Client: How does a nanobody grip a site where greasy and aromatic side chains lie among positively charged arginines? That is what the strands of this YmaF family protein from Bacillota present.

Target: MGFGFRPGGQRPPIKTHVHNYRTLTSFDVWHTHGMAGVTSPTINPGPRHVHSMEGKTTLVNGHVHSYKNITGPAIPTRPGFHIHRYYGTVAIAGRLPHIHRYMGFTSEAPDDNS

Starting nanobody: QVKLQESGGGLVQPGGSLRLSCASSVPLSSFIAMGWYRQAPGKQRELVAGITSFGETHYADSVKGRFTISRDDAKNTVFLQMNSLTTEDTAVYYCNAFAEDDSGEYDYWGQGTQVTVSS

The two are predicted to dock like this:
């Protein structure tokens, strides 16, 4: 487009990132579960971006709980790096149906290029 | 009405230690998470350490092994023990509390306490 030849040169890729998370759920019905995973890549790139997180808890007392959530916005930790807060409730499961709450902070990751 | 009051800042030599306190006007169980942030002149406010209502902690990589966040629910107080301080730790330190209510999510902030690491 535009005047002249536009070569098929590469633009720098849009830098994106993921975060690790690892936490324990609340203690309910005499147990807790582990919860760990890797978030989605960046959603809505920018200083207030977020990530999705989903998966299953560890197996405890013969069951797991599913979870699906969105993190809070990015929180700077040092120049060029950030984390996210997250909190929520796992899906109901177990022989005696119940839920657990969870909350935590992701690992640090580099900011996207602006 | 949530109020957070920081204390414990001051002037300290490199390699020294300080303990910051943040007293809350309400029980700490009212919050999803609390944390300490810092802001040096001309820089963005940055998270230093966080703690959830379940006691899970997180630290910025720059302070891991040197700083410890803790909470005393009976005193409605969160602490930041800062050891092995360097000049790069010089900043105003703010207490933060993150909560959810009927109207949404809120961050509450203290007024800040100055930490200066200087020989």
């Amino acid at each position: 487009m535009g005047f002249g030849f536009r070569p098929g040169g590469q633009r720098p890729p849009i830098k994106t990132h993921v975060h690790n998370y690892r936490t324990l759920t609340s203690f309910d019905v005499w147990h807790t579960h582990g919860m760990a995973g890797v978030t989605s890549p960046t959603i809505n790139p920018g200083p207030r971006h977020v990530h999705s997180m989903e998966g299953k808890t560890t197996l405890v007392n013969g069951h797991v709980h599913s979870y699906k959530n969105i993190t809070g916005p990015a929180i700077p930790t040092r120049p060029g790096f950030h984390i996210h807060r997250y909190y929520g409730t796992v899906a109901i499961a177990g022989r005696l149906p119940h839920i657990h709450r969870y909350m935590g902070f992701t690992s640090e990751a580099p900011d996207d290029n602006s | 009405q949530v109020k957070l009051q920081e204390s414990g800042g001051g002037l300290v030599q490199p390699g020294g230690s300080l303990r910051l306190s943040c007293a809350s006007s309400v029980p700490l169980s009212s919050f999803i998470a609390m944390g300490w942030y810092r802001q040096a002149p001309g820089k963005q406010r940055e998270l230093v350490a966080g703690i959830t209502s379940f006691g899970e902690t997180h630290y910025a990589d720059s302070v891991k092994g040197r700083f410890t966040i803790s909470r005393d629910d009976a005193k409605n107080t969160v602490f930041l023990q800062m050891n092995s301080l360097t000049t790069e730790d010089t900043a105003v330190y703010y207490c933060n509390a993150f909560a959810e209510d009927d109207s949404g999510e809120y961050d509450y902030w203290g007024q800040g306490t100055q930490v200066t690491v200087s020989s």

Consultant: It has to cover the nonpolar surface while accommodating the charges. In the starting model, its three binding loops (CDRs) lie around the target's Arg85, Tyr87, Met103 and Phe105, and its framework meets Ile75 through Arg78. Numbering is sequential along each chain, not by an antibody scheme. All structures and effects here are computed predictions, judged at the interface, rather than measurements. Each variant is compared with the parent, the best design up to that point.

Client: What does F98W do in CDR3?

Consultant: It is predicted to improve binding, and becomes the parent. The binder's Phe98 rests against the target's Arg85 and Tyr87; tryptophan keeps both and reaches Tyr86. Its broader ring plausibly offers more surface to the arginine and tyrosines, although contacts also shift elsewhere, notably around the target's Phe105.

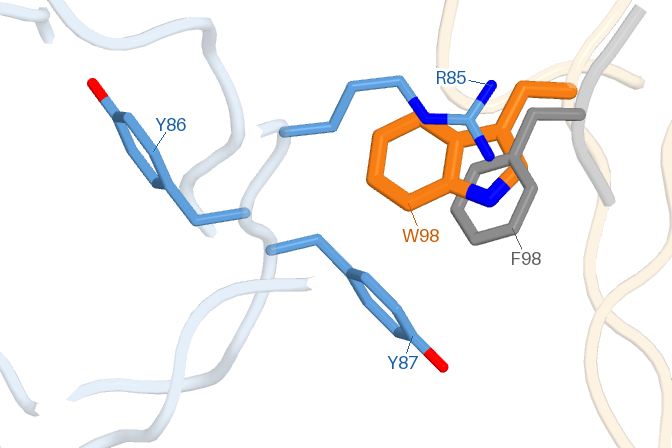
F98W beside the target's Arg85, Tyr86 and Tyr87, with the old side chain gray, the new one orange and target residues blue. Dashes in these pictures mark polar contacts in a single prediction; the discussion ignores those that don't recur across predictions.

Client: And W98M at the same position?

Consultant: Predicted binding is greatly impaired. Tryptophan spans the target's Arg85, Tyr86 and Tyr87, whereas methionine yields no reliable model of the complex. A flexible chain may be a poor substitute for a flat ring.

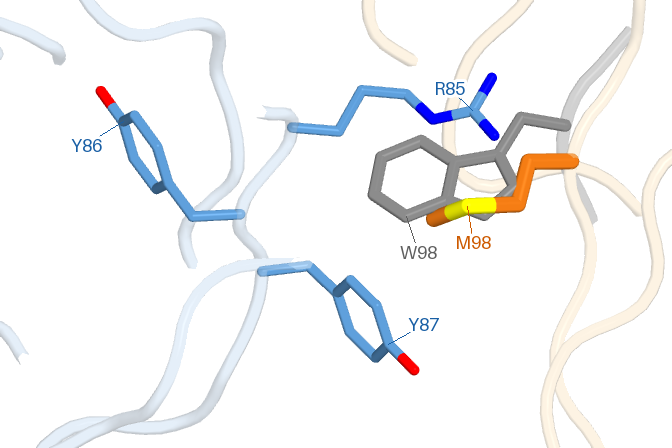
W98M with the target's Arg85, Tyr86 and Tyr87.

Client: What about D107N, also in CDR3?

Consultant: This is predicted to impair binding severely. The binder's Asp107 forms a salt bridge with the target's Arg85, and with asparagine the nanobody cannot be placed confidently. The two side chains are nearly the same shape, which points to the lost negative charge.

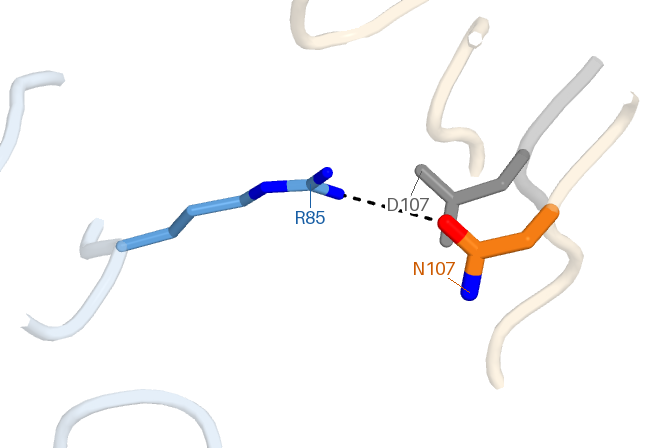
D107N and the target's Arg85.

Client: How does W98L fare?

Consultant: It is expected to impair binding heavily. The ring against the target's Arg85 and tyrosines is gone, and no dependable binding arrangement emerges. Leucine and methionine are both hydrophobic, so greasiness alone seems insufficient here.

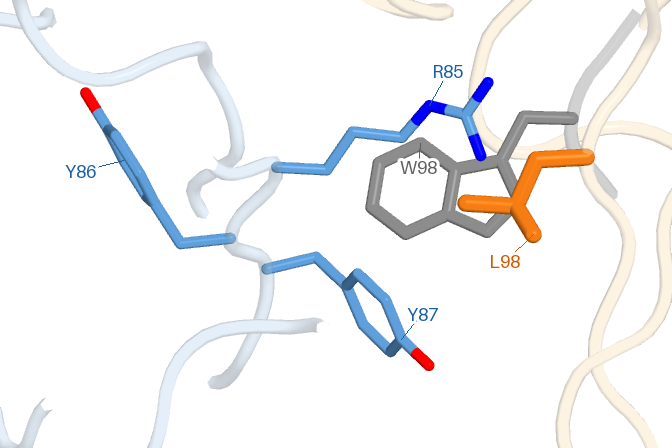
W98L alongside the target's Arg85, Tyr86 and Tyr87.

Client: What happens with F54S in CDR2?

Consultant: Predicted binding is sharply impaired. The binder's Phe54 covers the target's Thr25, Ser26 and Met103, while serine holds no consistent contact and is probably too small to fill that space. Elsewhere, the binder's Glu100 gains a hydrogen bond to the target's Tyr87, but contacts with the target's Leu24, Thr77 and Glu108 disappear.

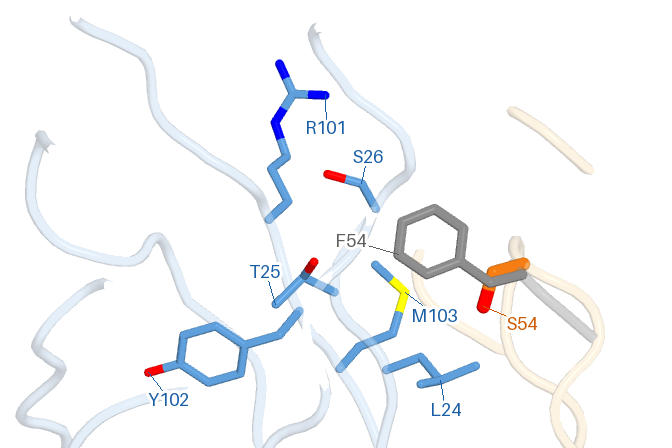
F54S amid target residues including Thr25, Ser26 and Met103.

Client: And N96R in CDR3?

Consultant: The prediction is a large impairment of binding. The binder's Asn96 only grazes the target's Arg85, and arginine leaves the complex without a trustworthy model. A long, positive side chain could crowd Arg85 and repel it.

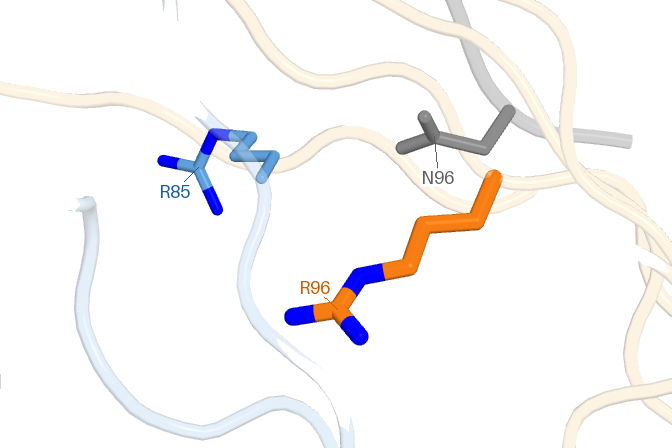
N96R next to the target's Arg85.

Client: What does G50P+D107A do?

Consultant: The pair is predicted to impair binding greatly. The binder's Gly50 just brushes the target's Phe105, and its Asp107 pairs with the target's Arg85; the variant has no convincing bound position. Alanine cannot make the salt bridge, and proline may strain the backbone, but their shares cannot be separated.

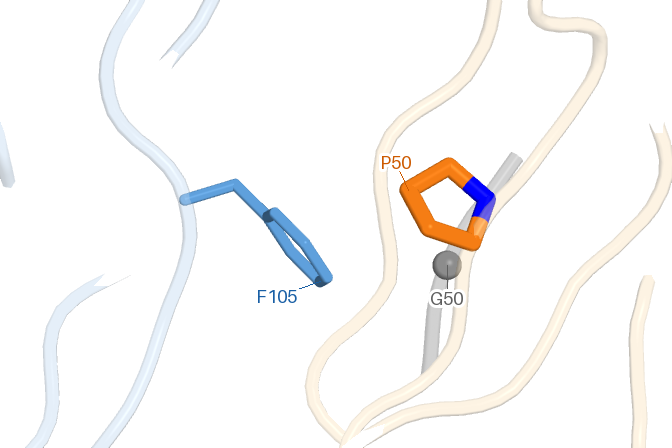
G50P, from G50P+D107A, near the target's Phe105.

Client: How about T52I+F54T, both in CDR2?

Consultant: Binding is predicted to be badly impaired. In the parent, both binder residues touch the target's Met103, and Phe54 also reaches Thr25 and Ser26. The variant's placement is too uncertain to read contacts from. Losing the ring would fit the serine result, though isoleucine may contribute.

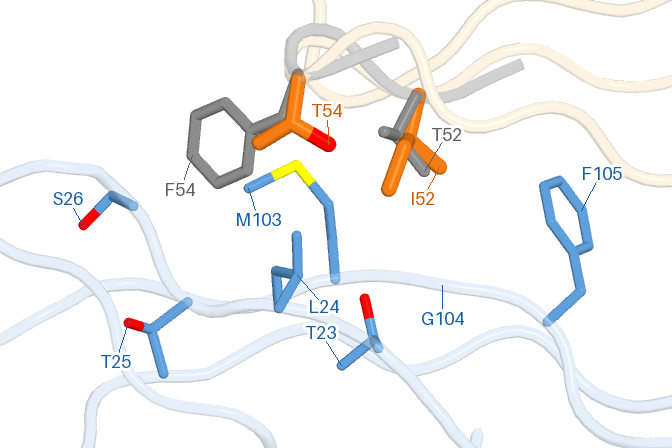
T52I+F54T with the target's Thr23 to Ser26 and Met103 to Phe105.

Client: What of I32V in CDR1?

Consultant: It is predicted to impair binding substantially. Valine is just one carbon smaller, and touches the target's Tyr87 and Met103 as isoleucine does. The contacts do not explain so large an effect.

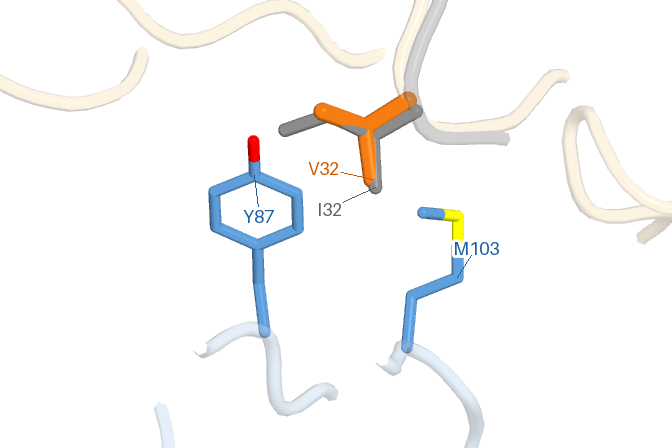
I32V with the target's Tyr87 and Met103.

Client: And A33I+S53G?

Consultant: Together they are predicted to improve binding, so the parent now carries both alongside Trp98. The binder's Ala33 touches only the target's Phe105, whereas isoleucine extends to Arg85 and Gly104, perhaps filling a gap. Binder position 53 skims the target's Met103 either way. The binder's Asn96 gains a hydrogen bond to Arg85, and its Phe54 trades the target's Thr25 for Arg101. This variant cannot apportion the credit between the mutations.

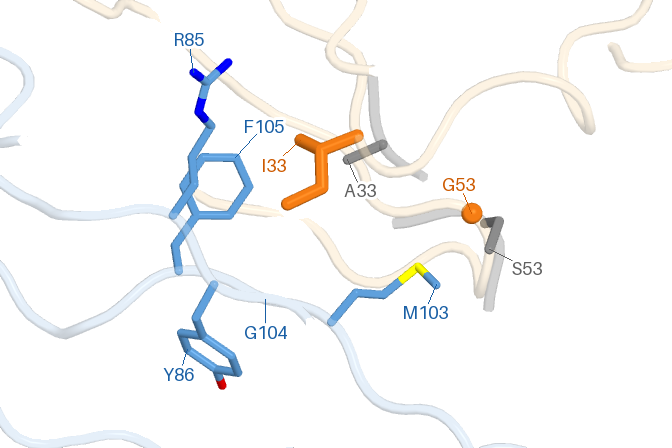
A33I+S53G among the target's Arg85, Tyr86, Met103, Gly104 and Phe105.

Client: What does D107S do to that parent?

Consultant: It strongly impairs predicted binding. The salt bridge to the target's Arg85 is no longer possible, and the model settles on no credible complex. As with asparagine, a neutral hydrogen-bonding group apparently cannot replace the charge.

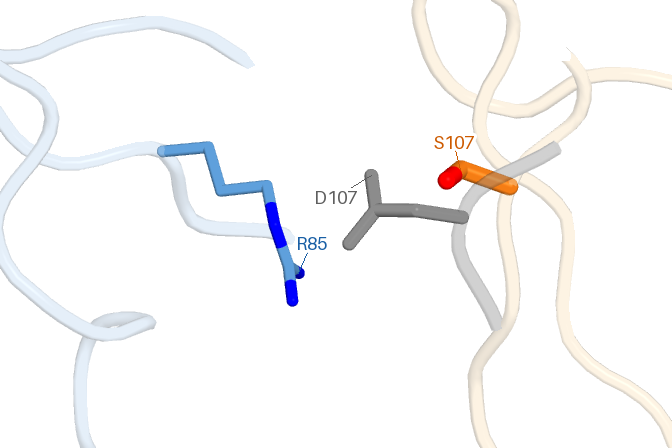
D107S and the target's Arg85.

Client: And I33V?

Consultant: Valine is predicted to impair binding. It keeps the target's Phe105 but loses Arg85 and Gly104. Since this is the only mutation, it suggests that isoleucine's extra reach matters.

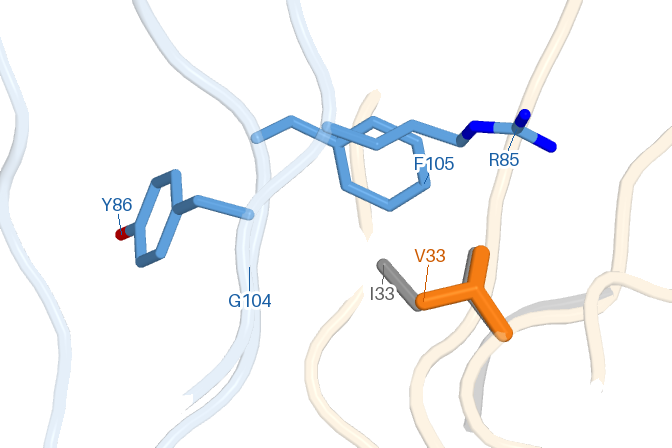
I33V with the target's Arg85, Tyr86, Gly104 and Phe105.

Client: What comes of I32R+W98F?

Consultant: A major impairment of binding is predicted. The binder's Arg32 retains the target's Tyr87 and Met103, but brings its positive charge close to the target's Arg101. Phenylalanine at binder position 98 gives up the target's Tyr86. Repulsion and the smaller ring could both contribute.

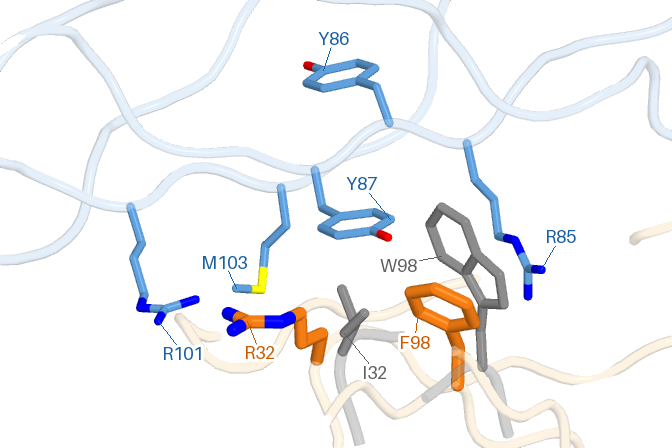
I32R+W98F beside the target's Arg85, Tyr86, Tyr87, Arg101 and Met103.

Client: How does F54R+E56N turn out?

Consultant: It is expected to impair binding. Arginine keeps the target's Ser26 but loses Arg101 and Met103, which phenylalanine covers. The binder's Glu56 hydrogen bonds to the target's Thr23, and the shorter asparagine scarcely reaches it. Either loss could be responsible.

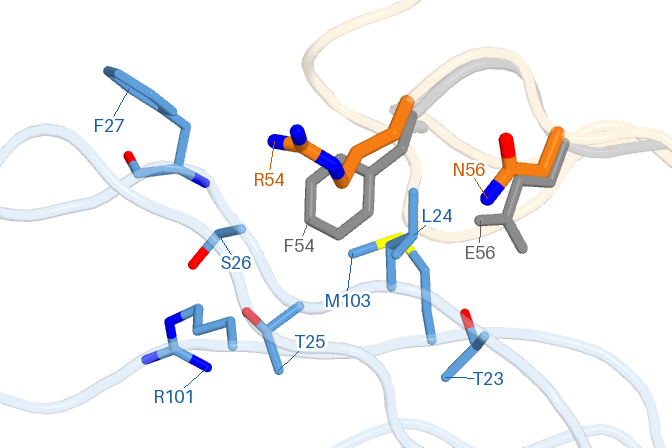
F54R+E56N near target residues including Thr23, Ser26, Arg101 and Met103.

Client: And F54Y+E100V?

Consultant: Predicted binding is impaired. Tyrosine holds the target's Ser26 and Met103 but loses Arg101. Valine still leans on the target's Tyr87, yet cannot make the hydrogen bond that the binder's Glu100 does. With both changed, the added hydroxyl cannot be singled out.

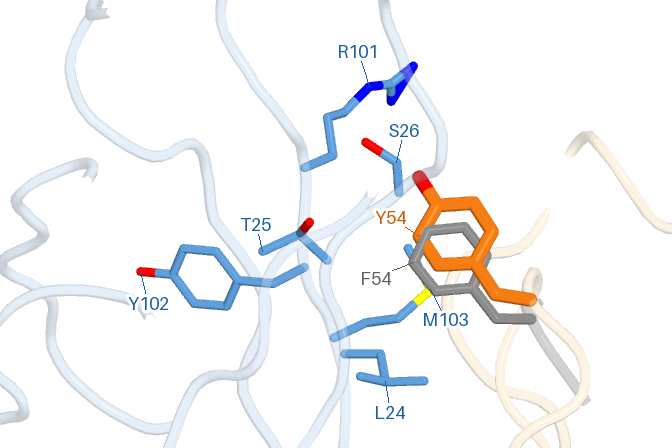
F54Y, from F54Y+E100V, with target residues including Ser26, Arg101 and Met103.

Client: What does H58W do in CDR2?

Consultant: It is predicted to improve binding, and is kept. The binder's His58 sits against the target's Ile83 and Phe105, and tryptophan adds Thr77. A larger, less polar ring probably covers this mostly hydrophobic patch better. Elsewhere, the binder's Thr52, Phe54 and Trp98 pick up the target's Phe105, Tyr102 and Gly72, respectively.

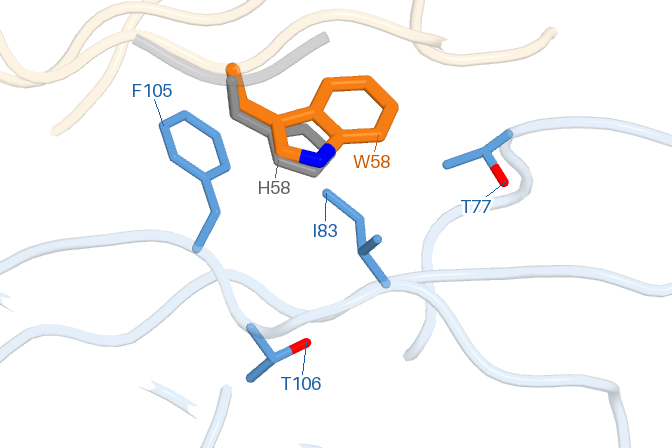
H58W with the target's Thr77, Ile83, Phe105 and Thr106.

Client: Which design is best overall?

Consultant: The one carrying A33I+S53G+H58W+F98W. It is predicted to improve binding greatly over the starting nanobody, and its interface is modelled with confidence.

Final nanobody: QVKLQESGGGLVQPGGSLRLSCASSVPLSSFIIMGWYRQAPGKQRELVAGITGFGETWYADSVKGRFTISRDDAKNTVFLQMNSLTTEDTAVYYCNAWAEDDSGEYDYWGQGTQVTVSS

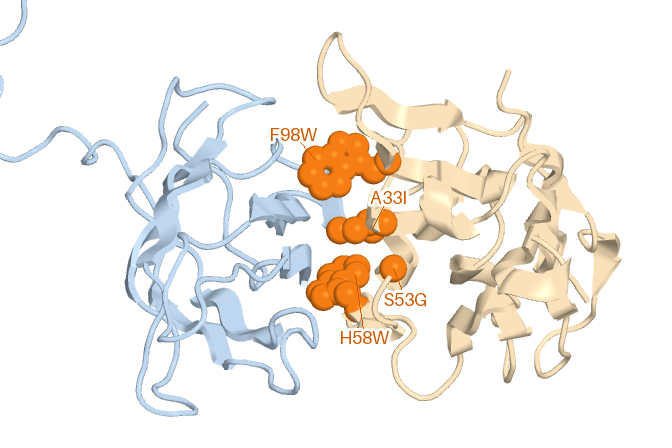
The whole final complex, with the target pale blue, the binder pale orange and side chains that differ from the start as orange spheres.

Client: So what does this target want from a binder?

Consultant: The predictions favor broad rings and well-fitted hydrophobic side chains around a salt bridge. On the binder, that means tryptophan at 98 against the target's Arg85, Tyr86 and Tyr87, tryptophan at 58 over Ile83 and Phe105, and phenylalanine at 54 by Ser26 and Met103. Isoleucine is preferred at both 32 and 33, and the negative charge of Asp107 should face the target's Arg85.

The binder's Glu56, Asn96, Glu100 and Glu105 supply hydrogen bonds, and its framework covers the target's Ile75 through Arg78, though most of these contacts are not tested individually. The predictions argue against neutralizing position 107, putting small polar residues at 54 or nonaromatic ones at 98, shortening either isoleucine, and placing positive charge beside the target's Arg85 or, less certainly, Arg101.